Student: I have a target, an SHSP domain-containing protein from Deinococcus, and a nanobody meant to bind it.
Target sequence: MDDLVLKRLGSLMKLREDIEVLSGTGRWTPSSDWLETDSHVILVMDLPGIDPESLEIQEEDTLLTVAGKREDLEIPGTAIHKERPGADFVREFQMPRDTMPGSAQARLRNGVLVISFEKSTKVINAE
Starting nanobody: EVQLQASGGGLVQAGGSLRLSCAASGSNIRFKYSAWYRQSPGKERELVAKSKDGTEYYADSVKGRFTISNDAAKNTVDLQMNSLKPEDTAVYYCNALFIVTEGGRKDADGVWGQGTQVTVSS

Modelled complex:
């Protein structure tokens, strides 16, 4: 195997490592579900280790933005193998239904965020 | 669970003032973030004012005329609106994020208050 082939293989392995960092350790992308009842749509997000002080929720138009950061752990040591993503996340969602403005309620408990919105499918009751 | 109760909307003449208030109910809570939004007929809802970690942000259209404030002793989120114009006519919504402490564990609640109508006549 000549030197050029070895250098190209090394570059490809480096790119693979960079991709793995970006997908596994570069950005925290919390898992989430949208649920629906007759009267509400509900977002459920798993935010293990989140610092509640860092939580931000912003609703503009039909866009919902949720952001936050995991708490710093005070565990001494140097990483041998790292799979946990970075501490910060930002998730943007397109609202799945028309909702009543000002109807959202959010509750973060035990690392699980639940945000509920009233649907406006009863247009005759909405402005 | 934390709830917000909105008050202070109504009809006012152009150039007048109005104070909107959302009162939070609950114990062992602390404001982390508060905001006021408004929605005019036929338009999308817009952020009017926001307070986060002691920093205030205002939409350009209300800067210098509106003031957002939190009163931890009264558990309220207020919006003082001065020099009102007809284009300020809208339904105003408050929201807040609170840090909730239960059994020594910090958690959070976010609450969006019911809208209150503000109408500014020329």
């Amino acid at each position: 195997m000549d030197d050029l082939v070895l250098k190209r293989l090394g570059s490809l392995m480096k790119l693979r490592e960079d991709i793995e960092v970006l997908s596994g350790t570069g950005r925290w992308t919390p898992s989430s579900d949208w649920l629906e009842t007759d009267s509400h749509v509900i977002l459920v997000m798993d935010l293990p280790g989140i610092d509640p002080e860092s939580l931000e929720i912003q609703e503009e138009d039909t866009l919902l933005t949720v952001a936050g950061k995991r708490e710093d752990l005070e565990i001494p040591g140097t990483a041998i193998h790292k799979e946990r993503p970075g501490a910060d996340f930002v998730r943007e969602f397109q609202m799945p239904r028309d909702t009543m403005p000002g109807s959202a309620q959010a509750r973060l408990r035990n690392g699980v965020l639940v945000i509920s919105f009233e649907k406006s499918t009863k247009v005759i009751n909405a402005e | 669970e934390v709830q917000l109760q909105a008050s202070g909307g109504g009809l006012v003449q152009a150039g007048g003032s109005l104070r909107l208030s959302c009162a939070a109910s609950g114990s062992n809570i602390r404001f982390k973030y508060s905001a006021w939004y408004r929605q005019s007929p036929g338009k999308e809802r817009e952020l009017v004012a926001k307070s986060k970690d002691g920093t205030e942000y205002y939409a350009d259209s209300v800067k210098g005329r509106f003031t957002i404030s939190n009163d931890a002793a009264k558990n309220t989120v207020d919006l003082q609106m001065n020099s009102l114009k007809p284009e300020d006519t809208a339904v105003y919504y408050c929201n807040a994020l609170f840090i909730v402490t239960e059994g020594g564990r910090k958690d959070a609640d976010g609450v969006w208050g019911q809208g209150t109508q503000v109408t500014v006549s020329s």
How does the nanobody sit?

Tutor: Mostly through its third loop, CDR3, which runs along a target strand holding Gln105 to Arg109. The binder's Ala108 and Gly110 pair backbone to backbone with the target's Leu108 and Ala106, while the binder's Asp109 forms a salt bridge with the target's Arg109. Nearby, the binder's Leu97 and Ile99 cover the target's Leu55, Pro52 and Glu53. From the other loops, the binder's Arg30, Lys32 and Lys52 face the acidic Glu53 and Glu56. Residues are numbered straight along each chain, not by an antibody scheme. Every structure and outcome here is computed, not measured: binding is judged from modelled complexes and how well their interfaces score.

Student: The first step is D109E, in CDR3. Asp109 bridges to the target's Arg109. What does the longer acid do?

Tutor: Predicted binding is essentially unchanged, so Asp109 stays in the parent. Glu109 pairs with the target's Arg107 instead, while the binder's Asp107 picks up Arg109. The likely reason is that the negative charge is kept and still finds an arginine.

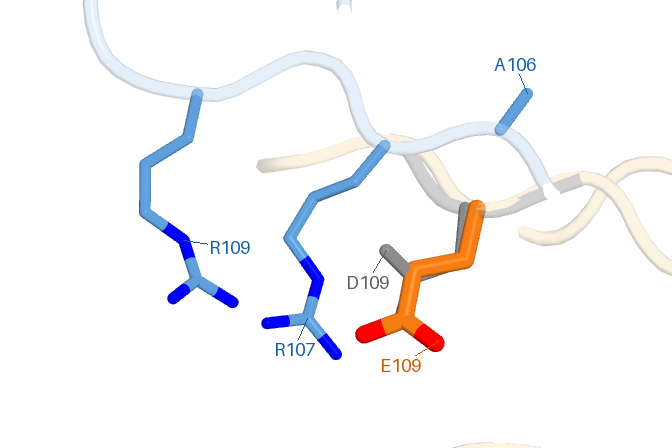
Close-up of D109E, with the old side chain gray, the new one orange, and the target's Ala106, Arg107 and Arg109 blue. Throughout, dashed lines are the polar contacts of just the one model drawn; the text goes by what most predictions agree on, which may be fewer bonds.

Student: Next is a double swap, R30Y + A108T. Arg30, in CDR1, bridges to the target's Glu53; Ala108, in CDR3, pairs with the target's Leu108 through its backbone and lies against it.

Tutor: Together they are predicted to destabilize the complex severely, and the parent stays. The model can't place either new residue reliably, so there are no contacts to explain the result. Tyr30 does give up a positive charge facing an acid, but the pair can't say which swap does the harm.

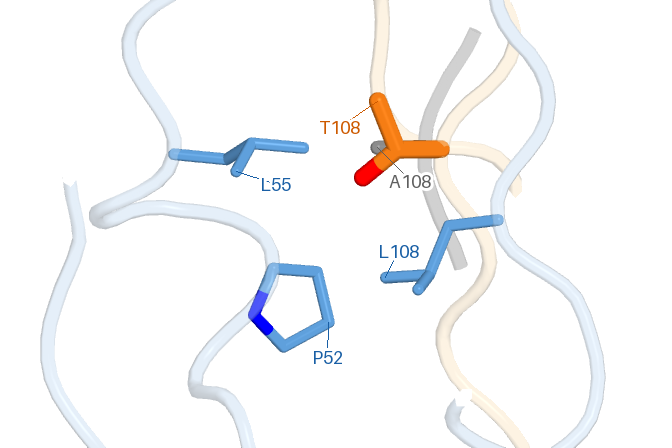
Close-up of A108T, with the target's Pro52, Leu55 and Leu108.

Student: The following step is L97F, in CDR3. Leu97 rests on the target's Leu55. What happens with an aromatic ring there?

Tutor: The swap is predicted to improve binding, and L97F joins the parent. Phe97 touches the same Leu55, so the contacts alone don't show the gain. Perhaps the larger nonpolar ring simply covers that leucine better.

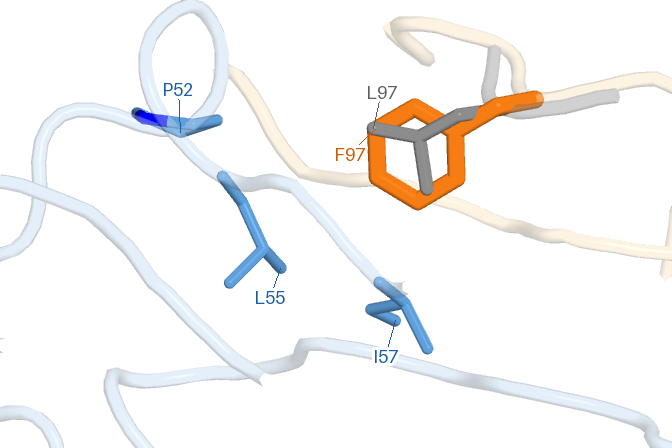
Close-up of L97F, with the target's Pro52, Leu55 and Ile57.

Student: Then F97W, at the same position. Phe97 sits on Leu55; what does a still larger aromatic do?

Tutor: Predicted affinity is lower, and Phe97 is kept. Trp97 actually reaches more of the target, meeting Leu55, Ile57 and Ala106, so a count of neighbors would mislead here. One inference is that Phe is nearer the right size than either Leu or Trp.

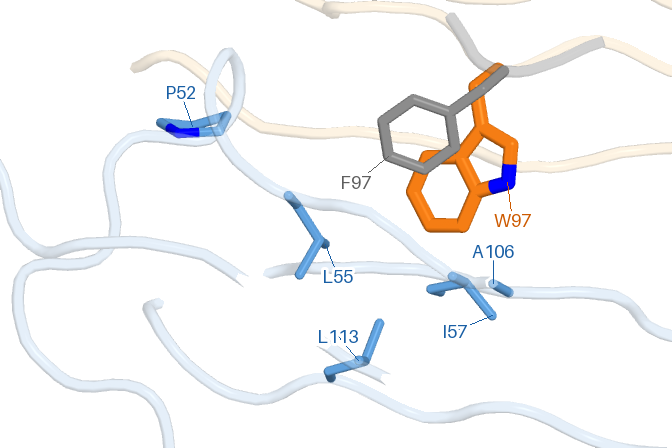
Close-up of F97W, with the target's Pro52, Leu55, Ile57, Ala106 and Leu113.

Student: Back to position 109 with D109L. The parent's Asp109 bridges to the target's Arg109. Can a nonpolar side chain replace it?

Tutor: Predicted binding is reduced, so Asp109 remains. Leu109 lies against the target's Arg107, but the salt bridge is gone, as is the backbone hydrogen bond from the binder's Ala108 to Arg109. Losing the negative charge beside two arginines is the probable cause.

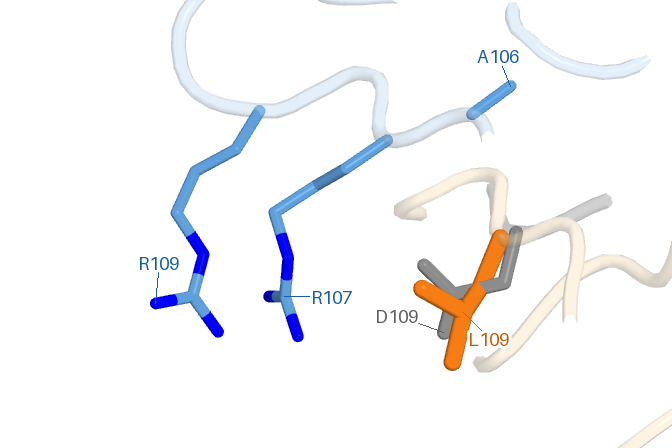
Close-up of D109L, with the target's Ala106, Arg107 and Arg109.

Student: Now G110L, near the end of CDR3. Gly110 has no side chain and only pairs, backbone to backbone, with the target's Ala106.

Tutor: This one is predicted to stabilize the complex, and G110L enters the parent. Leu110 keeps the backbone pairing and adds a side chain against Ala106. A nonpolar group meeting a nonpolar alanine is a plausible source of the gain, though contacts shift elsewhere too: the binder's Lys32 now bridges to the target's Glu56, while Trp112 loses its touch on Gly102 and Ala104.

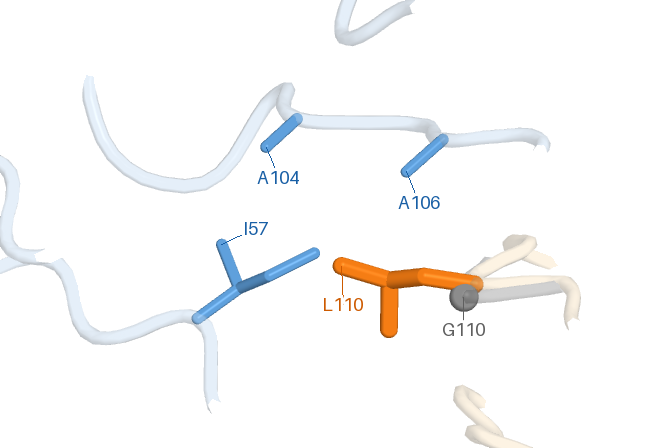
Close-up of G110L, with the target's Ile57, Ala104 and Ala106.

Student: Another try at 109 is D109T. Asp109 still holds the target's Arg109. Is a small polar residue enough?

Tutor: It is predicted to impair binding, and the parent stands. Thr109 only grazes the target's Ala106 and Arg107, and Ala108 again loses its backbone hydrogen bond to Arg109. Threonine is polar but uncharged, which probably leaves the arginines without their partner.

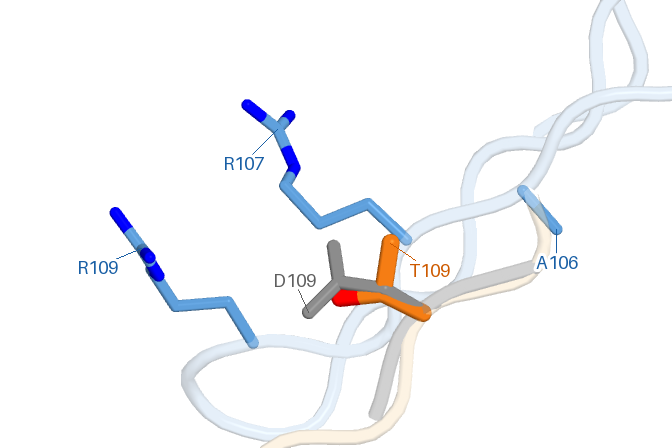
Close-up of D109T, with the target's Ala106, Arg107 and Arg109.

Student: What about A108L alone? Ala108 touches the target's Leu108 and makes backbone hydrogen bonds to Leu108 and Arg109.

Tutor: Predicted affinity is lower, so alanine stays. Yet Leu108 of the binder keeps both backbone bonds and gains contact with the target's Pro52 and Leu55. Nothing in those contacts accounts for the loss; a cost of fitting the extra bulk is only a guess.

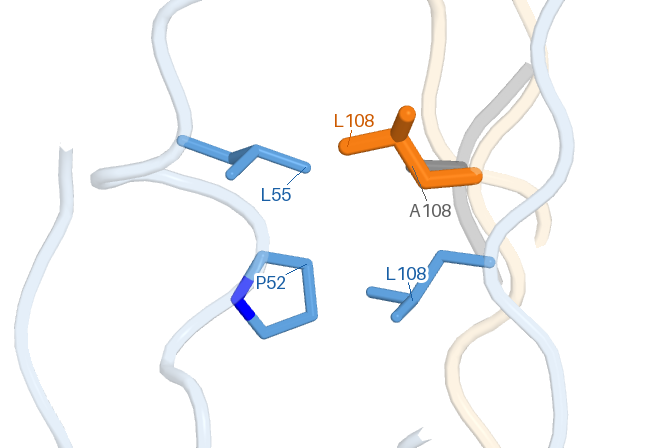
Close-up of A108L, with the target's Pro52, Leu55 and Leu108.

Student: And A108Y, which puts a large aromatic at that same alanine, with the same contacts at stake?

Tutor: The complex is predicted to be strongly destabilized, and Ala108 is kept. Tyr108 has no dependable placement, so its contacts can't be read. Size is again the likeliest problem.

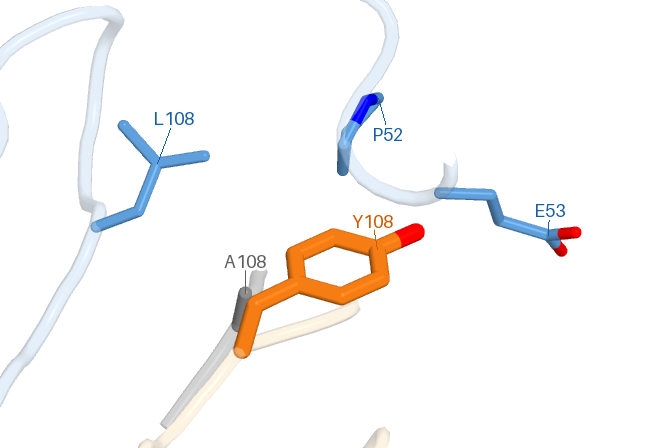
Close-up of A108Y, with the target's Pro52, Glu53 and Leu108.

Student: At 110, the next step is L110R. Leu110 lies on the target's Ala106 and pairs with its backbone. Would a long charged side chain do?

Tutor: Predicted binding falls sharply, and Leu110 stays. Arg110 retains the backbone pairing but not the side-chain contact with Ala106, and the binder's Lys106 also comes away from the target's Pro52. A positive charge probably suits this nonpolar spot badly.

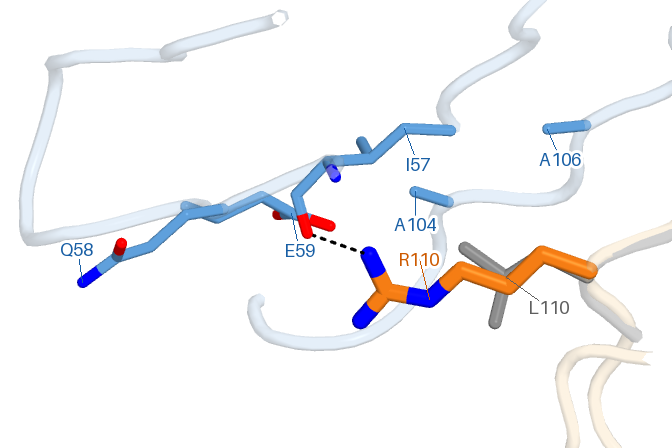
Close-up of L110R, with the target's Ile57, Gln58, Glu59, Ala104 and Ala106.

Student: Then a pair, F97L + D109I. Phe97 covers the target's Leu55, and Asp109 bridges to Arg109.

Tutor: The pair is predicted to weaken binding, and neither swap is carried forward. Leu97 still meets Leu55, while Ile109 rests on the target's Arg107 without a salt bridge. The binder's Asp107 does bridge to Arg107, but evidently that is not enough. Losing the acid at 109 may matter most, given D109L and D109T, though this step can't divide the blame.

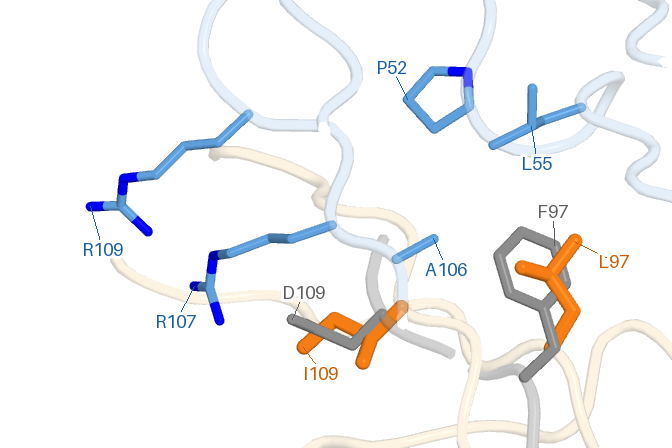
Close-up of F97L + D109I, with the target's Pro52, Leu55, Ala106, Arg107 and Arg109.

Student: Next comes K106R + V111L. In the parent, Lys106 lies against the target's Pro52, and Val111 only brushes Gln105.

Tutor: Predicted binding is improved, and both swaps join the parent. Arg106 keeps Pro52 and adds salt bridges with the target's Asp51 and Glu71; Leu111 still makes only slight contact with Gln105. The new charge pairs suggest that Arg106 contributes, but V111L comes along with it and its share is unknown.

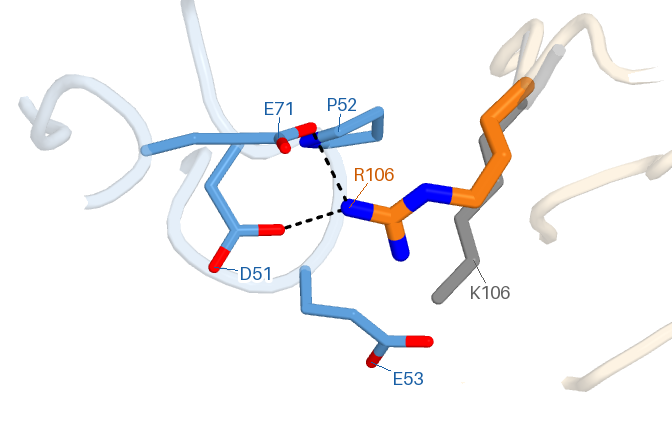
Close-up of K106R, with the target's Asp51, Pro52, Glu53 and Glu71.

Student: Position 110 again, with L110P. Leu110 now touches the target's Ala104 and Ala106 and pairs with the backbone of Ala106.

Tutor: The swap is predicted to be highly destabilizing, so the parent keeps leucine. Pro110 can't be placed with any confidence, which leaves no contacts to explain the drop. Proline is nonpolar too, so being nonpolar is evidently not sufficient here.

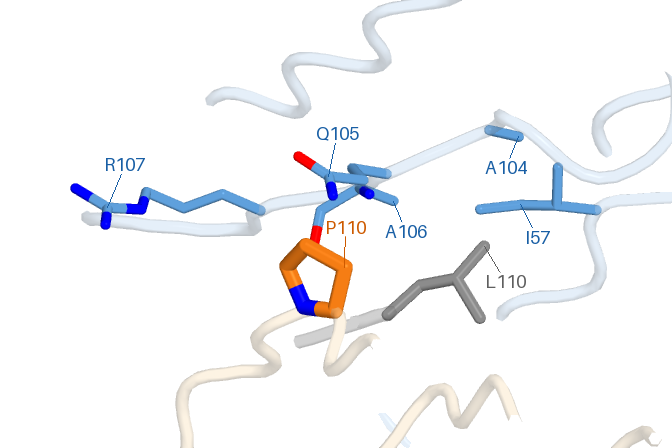
Close-up of L110P, with the target's Ile57, Ala104, Gln105, Ala106 and Arg107.

Student: What of R105F? Arg105, in CDR3, hydrogen-bonds to the target's Asn110.

Tutor: Predicted affinity barely moves, and Arg105 stays in the parent. Phe105 finds no lasting partner on the target, so the hydrogen bond it replaces seems to count for little in the prediction.

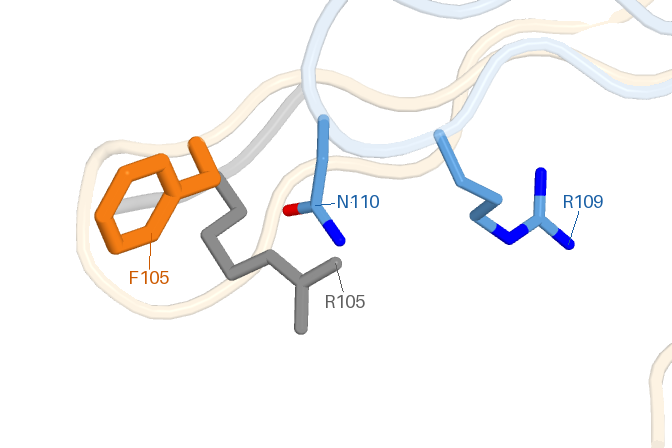
Close-up of R105F, with the target's Arg109 and Asn110.

Student: The next step is D107G. Asp107 touches the target's Arg109 and forms a salt bridge with it. What if that side chain goes?

Tutor: The complex is predicted to be more stable, and D107G becomes part of the parent. Gly107 merely skims the target's Pro52, Leu108 and Arg109. However, the binder's Glu102 now bridges to Arg109, and Asp109 is still there, so that arginine isn't short of acids. This may explain why the loss is tolerated, but not why binding is predicted to improve.

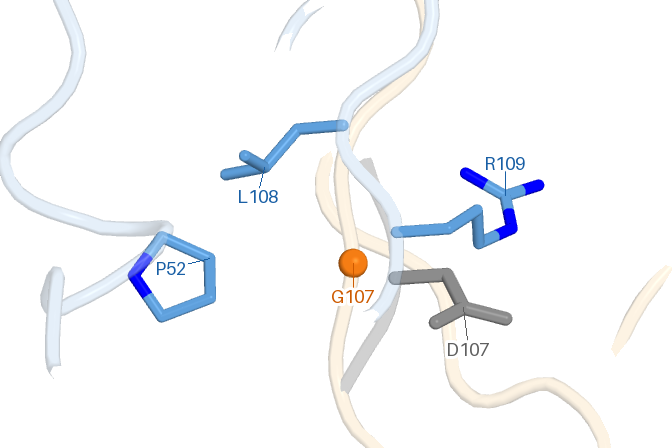
Close-up of D107G, with the target's Pro52, Leu108 and Arg109.

Student: Then I99Q. Ile99 rests on the target's Pro52 and Glu53.

Tutor: Predicted binding is unchanged, and Ile99 remains. Gln99 touches the same two residues, and the binder's Lys32 regains a bridge to the target's Glu56. With a proline and an acid as neighbors, this spot appears to accept either a nonpolar or a polar side chain.

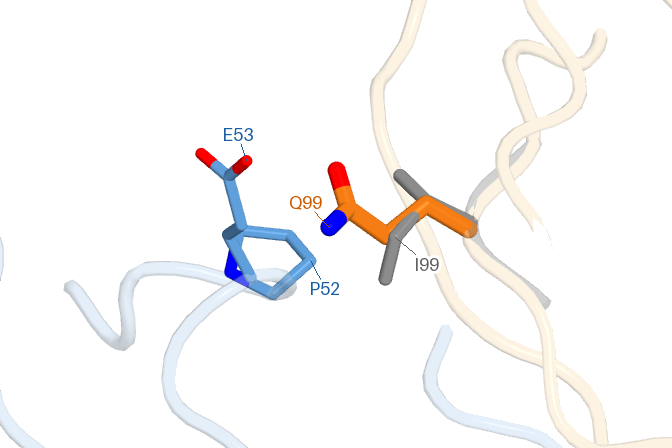
Close-up of I99Q, with the target's Pro52 and Glu53.

Student: And R106W + G107A? Arg106 bridges to the target's Asp51 and Glu71 and covers Pro52; Gly107 has only faint contact.

Tutor: Predicted binding is reduced, and the parent is retained. Trp106 leans on the target's Ile50, Pro52 and Leu108, and Ala107 touches Arg109, but both of Arg106's salt bridges vanish. Losing that positive charge is a reasonable suspect, though G107A could share the blame.

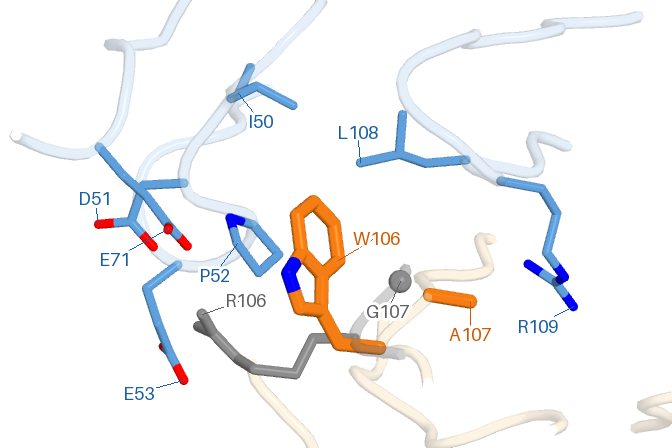
Close-up of R106W + G107A, with the target's Ile50, Asp51, Pro52, Glu53, Glu71, Leu108 and Arg109.

Student: So which design comes out on top?

Tutor: The parent left standing, which carries L97F, K106R, D107G, G110L and V111L. Its predicted binding is far better than the starting design's, and its modelled interface is confident.
Final design: EVQLQASGGGLVQAGGSLRLSCAASGSNIRFKYSAWYRQSPGKERELVAKSKDGTEYYADSVKGRFTISNDAAKNTVDLQMNSLKPEDTAVYYCNAFFIVTEGGRRGADLLWGQGTQVTVSS

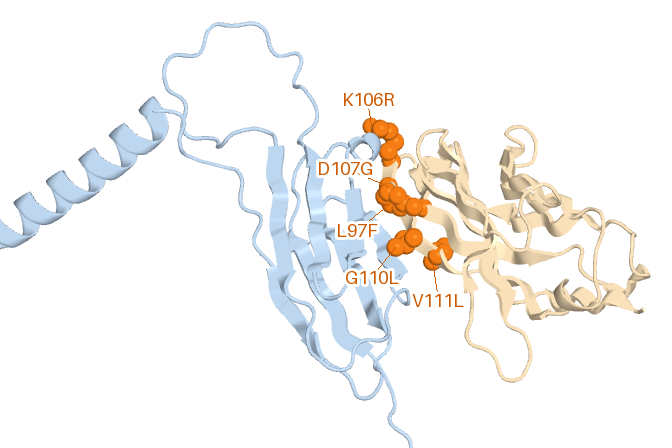
The whole final complex, target pale blue and binder pale orange, with the side chains that differ from the start shown as orange spheres.

Student: What does this target want from a binder, then?

Tutor: The predictions favor a CDR3 that pairs with the target's strand through its backbone and places the right side chain at each point. Position 109 wants an acid for the target's Arg107 and Arg109: Asp and Glu do equally well, while Leu and Thr each lower predicted binding. Position 110 wants Leu against Ala104 and Ala106; Gly is weaker, and Arg and Pro are much worse. Position 97 favors Phe on Leu55, over the larger Trp and, in the starting design, the smaller Leu.

Position 108 is best left as Ala, since Leu costs some predicted binding and Tyr a great deal. Arg at 106 looks helpful near Asp51 and Glu71, and Gly beats Asp at 107, but the evidence for Arg106 comes only from paired swaps. Positions 99 and 105 appear tolerant of the one swap tried at each. The binder's Arg30, Lys32 and Lys52 suit the acidic Glu53 and Glu56 by charge, though no step tests any of them alone.

What to avoid is bulk at 108, charge or proline at 110, and loss of the acid at 109. Extra contacts are no guarantee either: F97W and A108L both gain neighbors, yet both are predicted to bind less well.